A binder for this Ig-like domain-containing protein from Actinomycetes faced a chemically mixed site. Strands bearing aromatic and aliphatic side chains lay beside loops that combined leucines with acidic residues and arginine, so the problem was to cover greasy surface without stranding charges or backbone polar groups.

The target sequence was: MRTASADLLSVRTITADGSDVYLRVTSSPVDLEIRWFRDGDLRVAGSPVLFPAGDRSRRRIGSNFRAGTTFYLGVVGSEQDWCGVVDWNVYS

The starting binder, a 115-residue nanobody, was: QVQLVESGGGLVQAGGSLRLSCAASGFTVITQHMYWYRQAPGKEREWVAAISKGGGRTEYADSVKGRFTISRDNAKNTVYLQMNSLKPEDTAVYYCYVFYGYEYWGQGTQVTVSA

The two are predicted to dock like this:
């Protein structure tokens, strides 16, 4: 498992075949919808996952990744002030 | 601050051509995938074309393949959509789009193709 601050511009690599990605929002004044994008693909992304304002629960945003997949995070809609933590290479 | 500004729309007869421009600021277009979408009145916004970061790959919706070309001018930080053999069904507001942590849309430029 790898853990980092949820920086939206970082590209991350799956090294654990069949693993998942989780996100926890640590601070946000608004609800967020957050998803993953495959870095090497123009149109492949996960479905958005809702993170209600004030809810610090860890939620799965992607599952069953192939080793070697590179991905980055994104927020649906306009810029928002928020912080979070992403865990990847996670087995459920 | 990320900003996209489209221009080059207008009225054109069927069979004609237009070139749309998308001037970007707040990021460098070569570092991001860039997209064109369009929205006709009463319809959902639909994807039209994409150019990969680094510029090595372009993709097109089936309805525009062979007629539209997406390109980039890195010195001007601008993305283009060359539209040839225009049809009335190409009538829409055309939007430039980038995903750069968040979604950013331009204001759109109207393209109207008369029979």
């Amino acid at each position: 498992m790898r853990t980092a601050s949820a920086d939206l511009l970082s590209v991350r690599t799956i090294t654990a075949d069949g693993s998942d990605v989780y996100l926890r929002v640590t601070s946000s004044p608004v609800d967020l919808e957050i998803r993953w994008f495959r870095d090497g693909d123009l149109r492949v992304a996960g479905s958005p996952v809702l993170f209600p304002a004030g809810d610090r629960s860890r939620r799965r945003i992607g599952s069953n990744f192939r080793a070697g997949t590179t991905f980055y995070l994104g927020v649906v809609g306009s810029e928002q002030d928020w912080c979070g933590v992403v865990d990847w290479n996670v087995y459920s | 601050q990320v900003q996209l500004v489209e221009s080059g729309g207008g009225l054109v007869q069927a069979g004609g051509s237009l070139r749309l421009s998308c001037a970007a600021s707040g990021f460098t277009v070569i570092t991001q995938h860039m997209y064109w979408y369009r929205q006709a009145p009463g319809k959902e916004r639909e994807w039209v074309a994409a150019i990969s970061k680094g510029g090595g790959r372009t993709e097109y919706a089936d309805s525009v393949k062979g007629r539209f070309t997406i390109s980039r001018d890195n010195a001007k930080n601008t993305v283009y959509l060359q539209m040839n053999s225009l049809k009335p069904e190409d009538t829409a507001v055309y939007y430039c789009y980038v995903f750069y942590g968040y979604e950013y849309w331009g204001q759109g430029t109207q393209v109207t193709v008369s029979a």

Numbering runs sequentially along each chain, not by an antibody scheme. All structures and effects on binding were computed from a model of the interface, not measured. Each variant was compared with the parent, the best design up to that point.

Due to Tyr102→Ala in the binder's CDR3, the predicted interaction was undermined. Neither the starting design nor this variant could be placed reliably on the target, so no contact explained the loss. The starting design remained the parent.

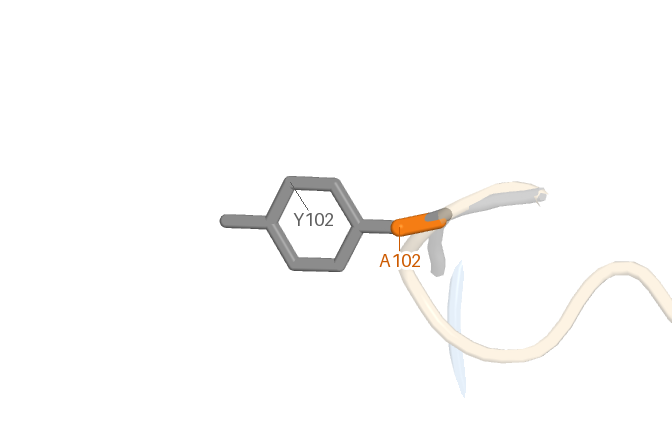
Tyr102→Ala, with the old binder laid onto the new pose, the old side chain gray and the new one orange; target residues, blue in these close-ups, are too distant to be drawn. Throughout, dashed lines are the polar contacts of just the one model drawn; some don't hold up in repeat predictions, and the text doesn't count them.

Honestly, the His33→Asn mutant in CDR1 looked like an improvement in the model. A credible pose emerged, in which Asn33 hydrogen-bonded to the backbone of the target's Asp41 and rested against Leu42. A compact amide probably fitted beside this loop more easily than an imidazole ring. This variant became the parent.

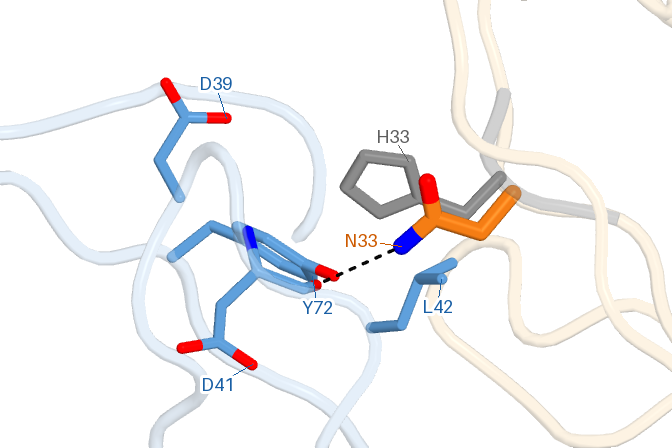
His33→Asn with target Asp39, Asp41, Leu42 and Tyr72.

Introducing Tyr102→Val into the binder sharply decreased its predicted affinity, and the pose became uncertain. In the parent, Tyr102 lay against the target's Leu8, Val75, Ser78, Glu79 and Gln80, and hydrogen-bonded to Trp82 and the Gln80 backbone. Valine presumably lacked both the reach and the polar tip for that job.

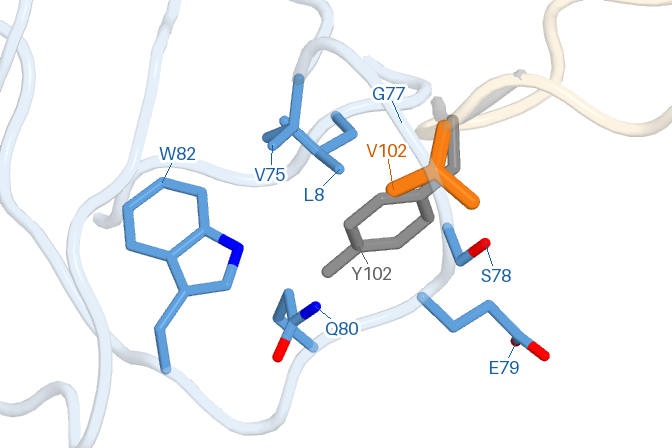
Tyr102→Val, laid onto the parent's pose, with target Leu8, Val75, Gly77, Ser78, Glu79, Gln80 and Trp82.

With Tyr35→Lys in CDR1, the modelled interaction was severely undermined. The tyrosine had hydrogen-bonded to the backbone of the target's Leu42, whereas the variant had no dependable pose. A flexible, charged chain was probably a poor substitute for a rigid ring holding a hydroxyl in place.

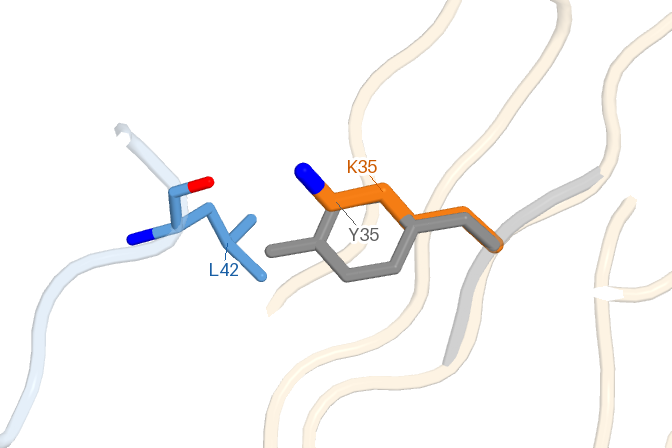
Tyr35→Lys, laid onto the parent's pose, with target Leu42.

The Gly101→Asp mutant in CDR3 looked like a large step backward in the prediction. Gly101 had made a backbone-to-backbone hydrogen bond with the target's Val75, and with aspartate the binder could no longer be placed with confidence. So close an approach may have left little room for a side chain.

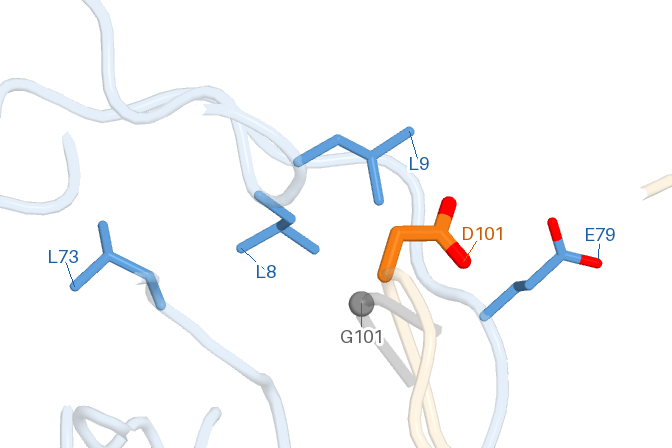
Gly101→Asp, laid onto the parent's pose, with target Leu8, Leu9, Leu73 and Glu79.

Introducing Phe99→Asn into CDR3 greatly increased the predicted affinity. Phenylalanine had touched the target's Phe37, Gly74 and Val75, while asparagine kept only Phe37, but the interface shifted around it. The binder's Glu103 gave up its hydrogen bonds to Gly77, gaining a salt bridge with Arg35 and packing against Phe37. The binder's Tyr35 settled against Leu42, and Asn33 lost its bond to Asp41. The bulky ring had perhaps prevented this seating. The mutation was carried forward.

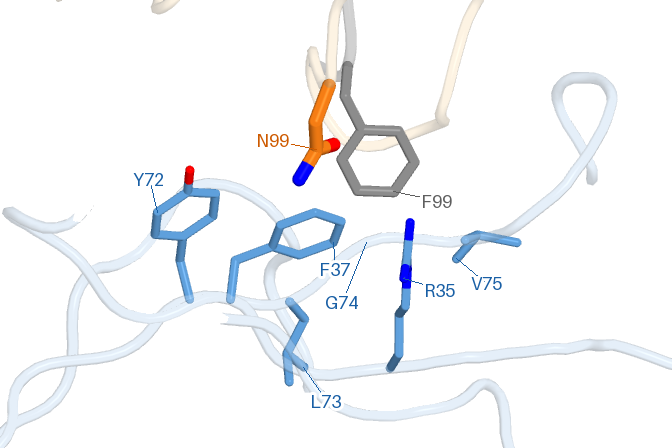
Phe99→Asn with target Arg35, Phe37, Tyr72, Leu73, Gly74 and Val75.

Due to Gln32→Arg in CDR1, the computed interaction was weakened. Glutamine had made no lasting contact, and arginine reached the target's Tyr72. However, the earlier bonds from Asn33 to Asp41 and from Glu103 to Gly77 returned, while Tyr35 lost its packing on Leu42 and Glu103 lost both its Phe37 packing and a backbone bond to Val75. The new contact seemed to pull the binder back toward its less favorable seating.

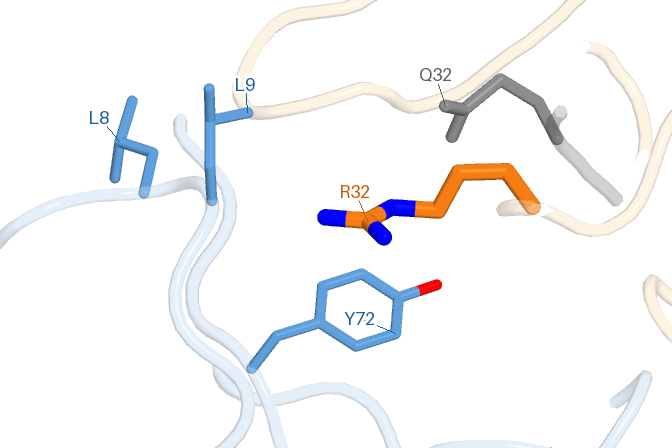
Gln32→Arg with target Leu8, Leu9 and Tyr72.

The Gly101→Tyr mutant looked like a major setback in the model. No trustworthy pose remained to support the backbone bond with the target's Val75. Since a neutral ring fared badly just as aspartate had, charge alone was unlikely to be the problem.

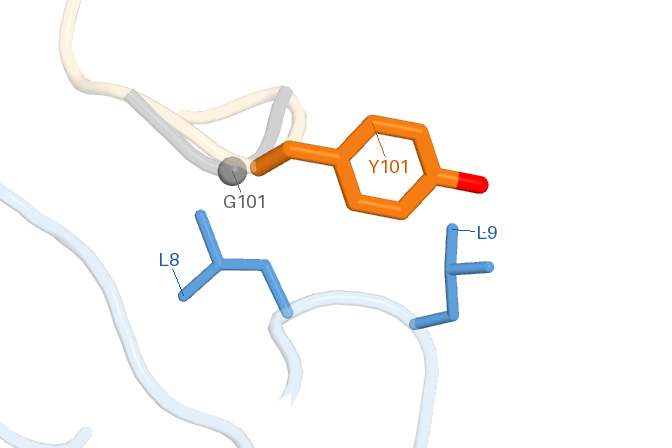
Gly101→Tyr with target Leu8 and Leu9.

Introducing Tyr100→Leu into CDR3 markedly decreased the expected affinity. The tyrosine had leaned on the target's Leu9, which leucine only grazed. Hydrophobicity apparently did not suffice without the ring's length and broad face.

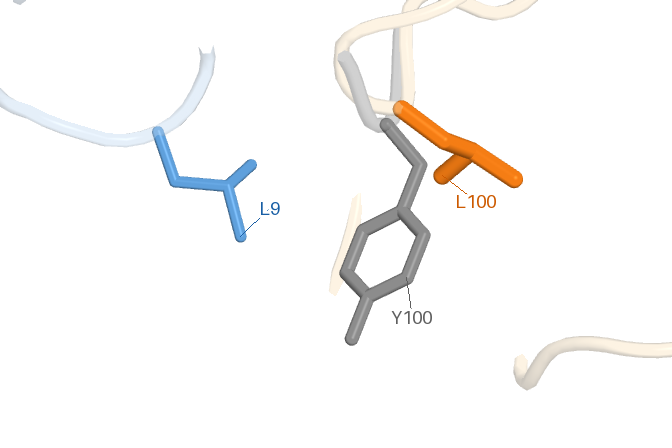
Tyr100→Leu with target Leu9.

Due to Asn33→Arg, the predicted interaction was badly undermined. Arginine kept asparagine's contact with the target's Leu42, added packing on Asp39 and Tyr72, and formed both a salt bridge with Asp39 and a hydrogen bond to its backbone. These gains did not explain the result, though the earlier histidine also suggested that larger residues fitted poorly here.

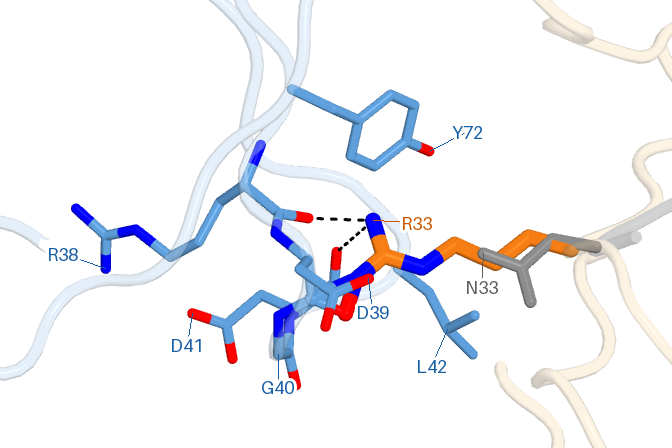
Asn33→Arg with target Arg38, Asp39, Gly40, Asp41, Leu42 and Tyr72.

The Asn99→Ile mutant looked like a step forward in the prediction. Isoleucine retained the contact with the target's Phe37 and added Tyr72. A branched hydrocarbon plausibly suited these aromatic neighbors better than an amide, while avoiding phenylalanine's bulk. This variant became the parent.

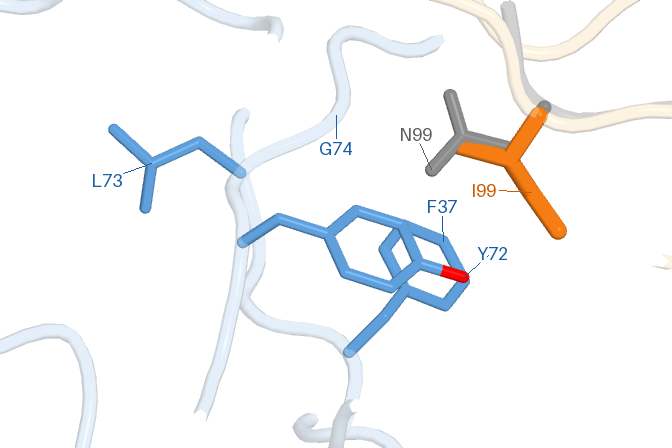
Asn99→Ile with target Phe37, Tyr72, Leu73 and Gly74.

Introducing Tyr35→His into the binder lowered its modelled affinity. Tyrosine had both packed against the target's Leu42 and hydrogen-bonded to its backbone, but histidine scarcely brushed it. The shorter ring probably could not span the gap.

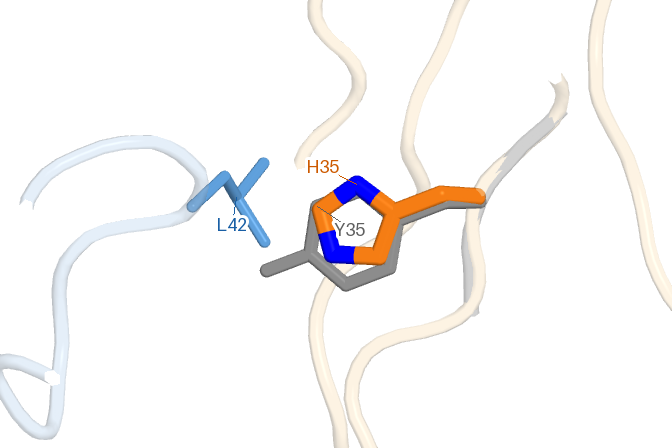
Tyr35→His with target Leu42.

With Tyr97→Phe in CDR3, the computed interaction was strongly undermined. Tyr97 had only skimmed the target's Arg35 and Phe37, and phenylalanine made no persistent contact. Elsewhere, the binder's Glu103 picked up packing on Val76, and its Glu59 came close to the like-charged Asp41. The hydroxyl may have helped set the binder's position, although such faint contacts hardly accounted for so large a loss.

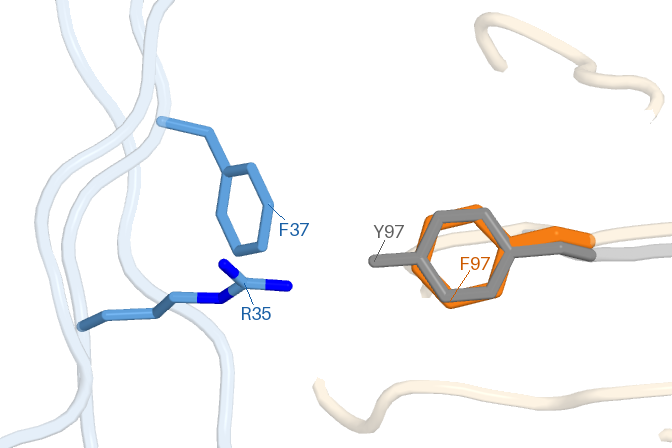
Tyr97→Phe with target Arg35 and Phe37.

The Tyr102→Leu mutant looked like a substantial step backward in the model. Leucine still touched the target's Val75, Ser78 and Glu79, but lost Leu8 and the hydrogen bonds to Gln80 and Trp82. The binder's Tyr104 also lost its hydrogen bond to Glu79. Partial nonpolar filling did not appear to replace a ring with a polar tip.

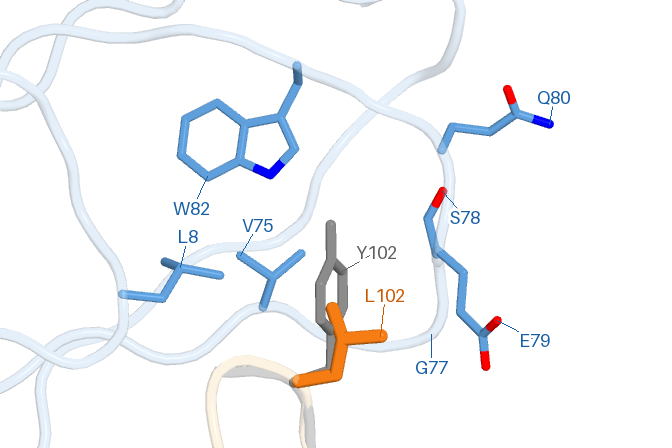
Tyr102→Leu with target Leu8, Val75, Gly77, Ser78, Glu79, Gln80 and Trp82.

Introducing Tyr97→Val into the binder steeply decreased its predicted affinity. The light contacts with the target's Arg35 and Phe37 vanished, Glu103 again moved against Val76, and the binder's Tyr35 lost its packing on Leu42. As with phenylalanine, the shifts elsewhere suggested an indirect, positioning role for Tyr97.

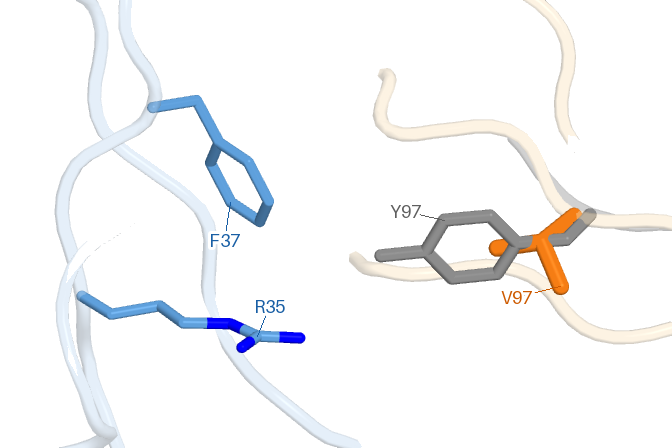
Tyr97→Val with target Arg35 and Phe37.

Due to Tyr102→Arg, the modelled interaction was heavily undermined. Tyrosine's packing and its bonds to the target's Gln80 and Trp82 gave way to an unresolved pose. Arginine offered length, hydrogen-bond donors and a charge complementary to nearby Glu79, so the ring's shape probably mattered too.

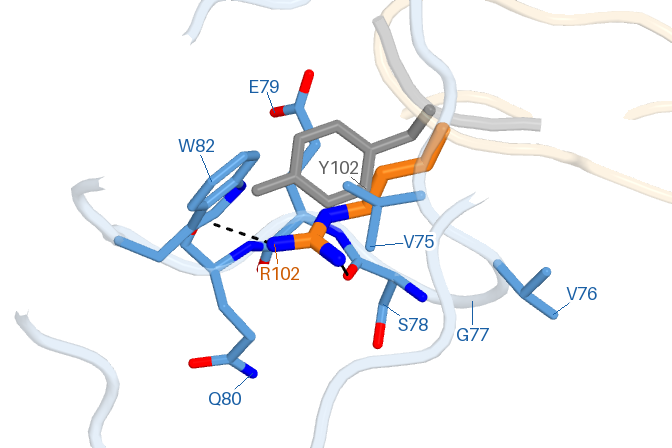
Tyr102→Arg, laid onto the parent's pose, with target Val75, Val76, Gly77, Ser78, Glu79, Gln80 and Trp82.

The Gly101→Phe mutant looked like a large step backward in the prediction. It kept the backbone bond to the target's Val75 and added packing on Leu8 and Leu9, while the binder's Tyr97 gained a hydrogen bond to Arg35. The contacts left the loss unexplained. With all three replacements faring badly, the loop may have needed glycine's small size or backbone freedom.

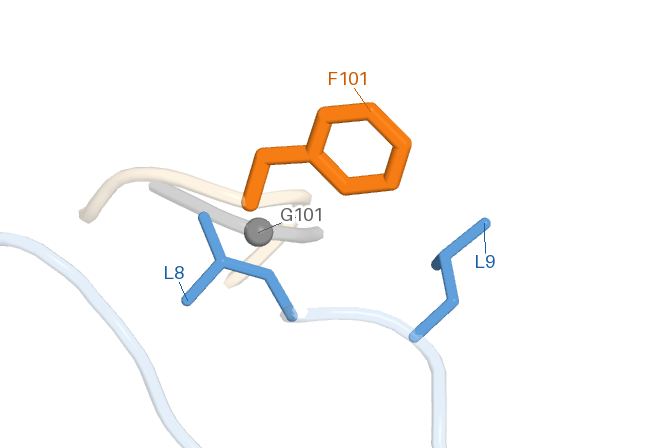
Gly101→Phe with target Leu8 and Leu9.

The best design overall carried His33→Asn/Phe99→Ile. It had a confidently modelled interface and was predicted to bind far better than the start.

Its sequence was: QVQLVESGGGLVQAGGSLRLSCAASGFTVITQNMYWYRQAPGKEREWVAAISKGGGRTEYADSVKGRFTISRDNAKNTVYLQMNSLKPEDTAVYYCYVIYGYEYWGQGTQVTVSA

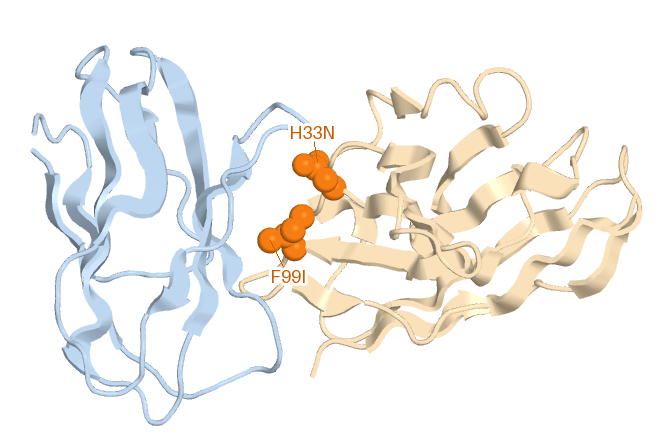
The whole final complex, with the target pale blue, the binder pale orange and the side chains that differ from the start as orange spheres.

The predictions favored a binder whose CDR3 lay along the target's strands. That meant a medium-sized aliphatic residue at 99 against Phe37 and Tyr72, tyrosine at 100 on Leu9, and glycine at 101 pairing with the Val75 backbone. Tyrosine at 102 supplied both broad packing and hydrogen bonds to Gln80 and Trp82, and tyrosine at 97 was preferred despite its slight contact. The binder's Glu103 paired with Arg35 and the Val75 backbone, and Tyr104 bonded to Glu79, though neither was mutated.

The other anchor was the target's Leu42, where the predictions favored a compact asparagine at binder position 33 and tyrosine at 35. The untested Ala50, Ser52 and Glu59 of CDR2 also surrounded that leucine, while Lys53 met Asp39, Arg57 bonded to the Gly40 backbone, and framework Trp47 lay against Arg43.

The predictions argued against replacing the tyrosines at 35, 97, 100 and 102, adding a side chain at 101, keeping phenylalanine at 99, or placing arginine at 32 or 33. They favored side chains that preserved the seating of the whole binder over those that merely added local contacts.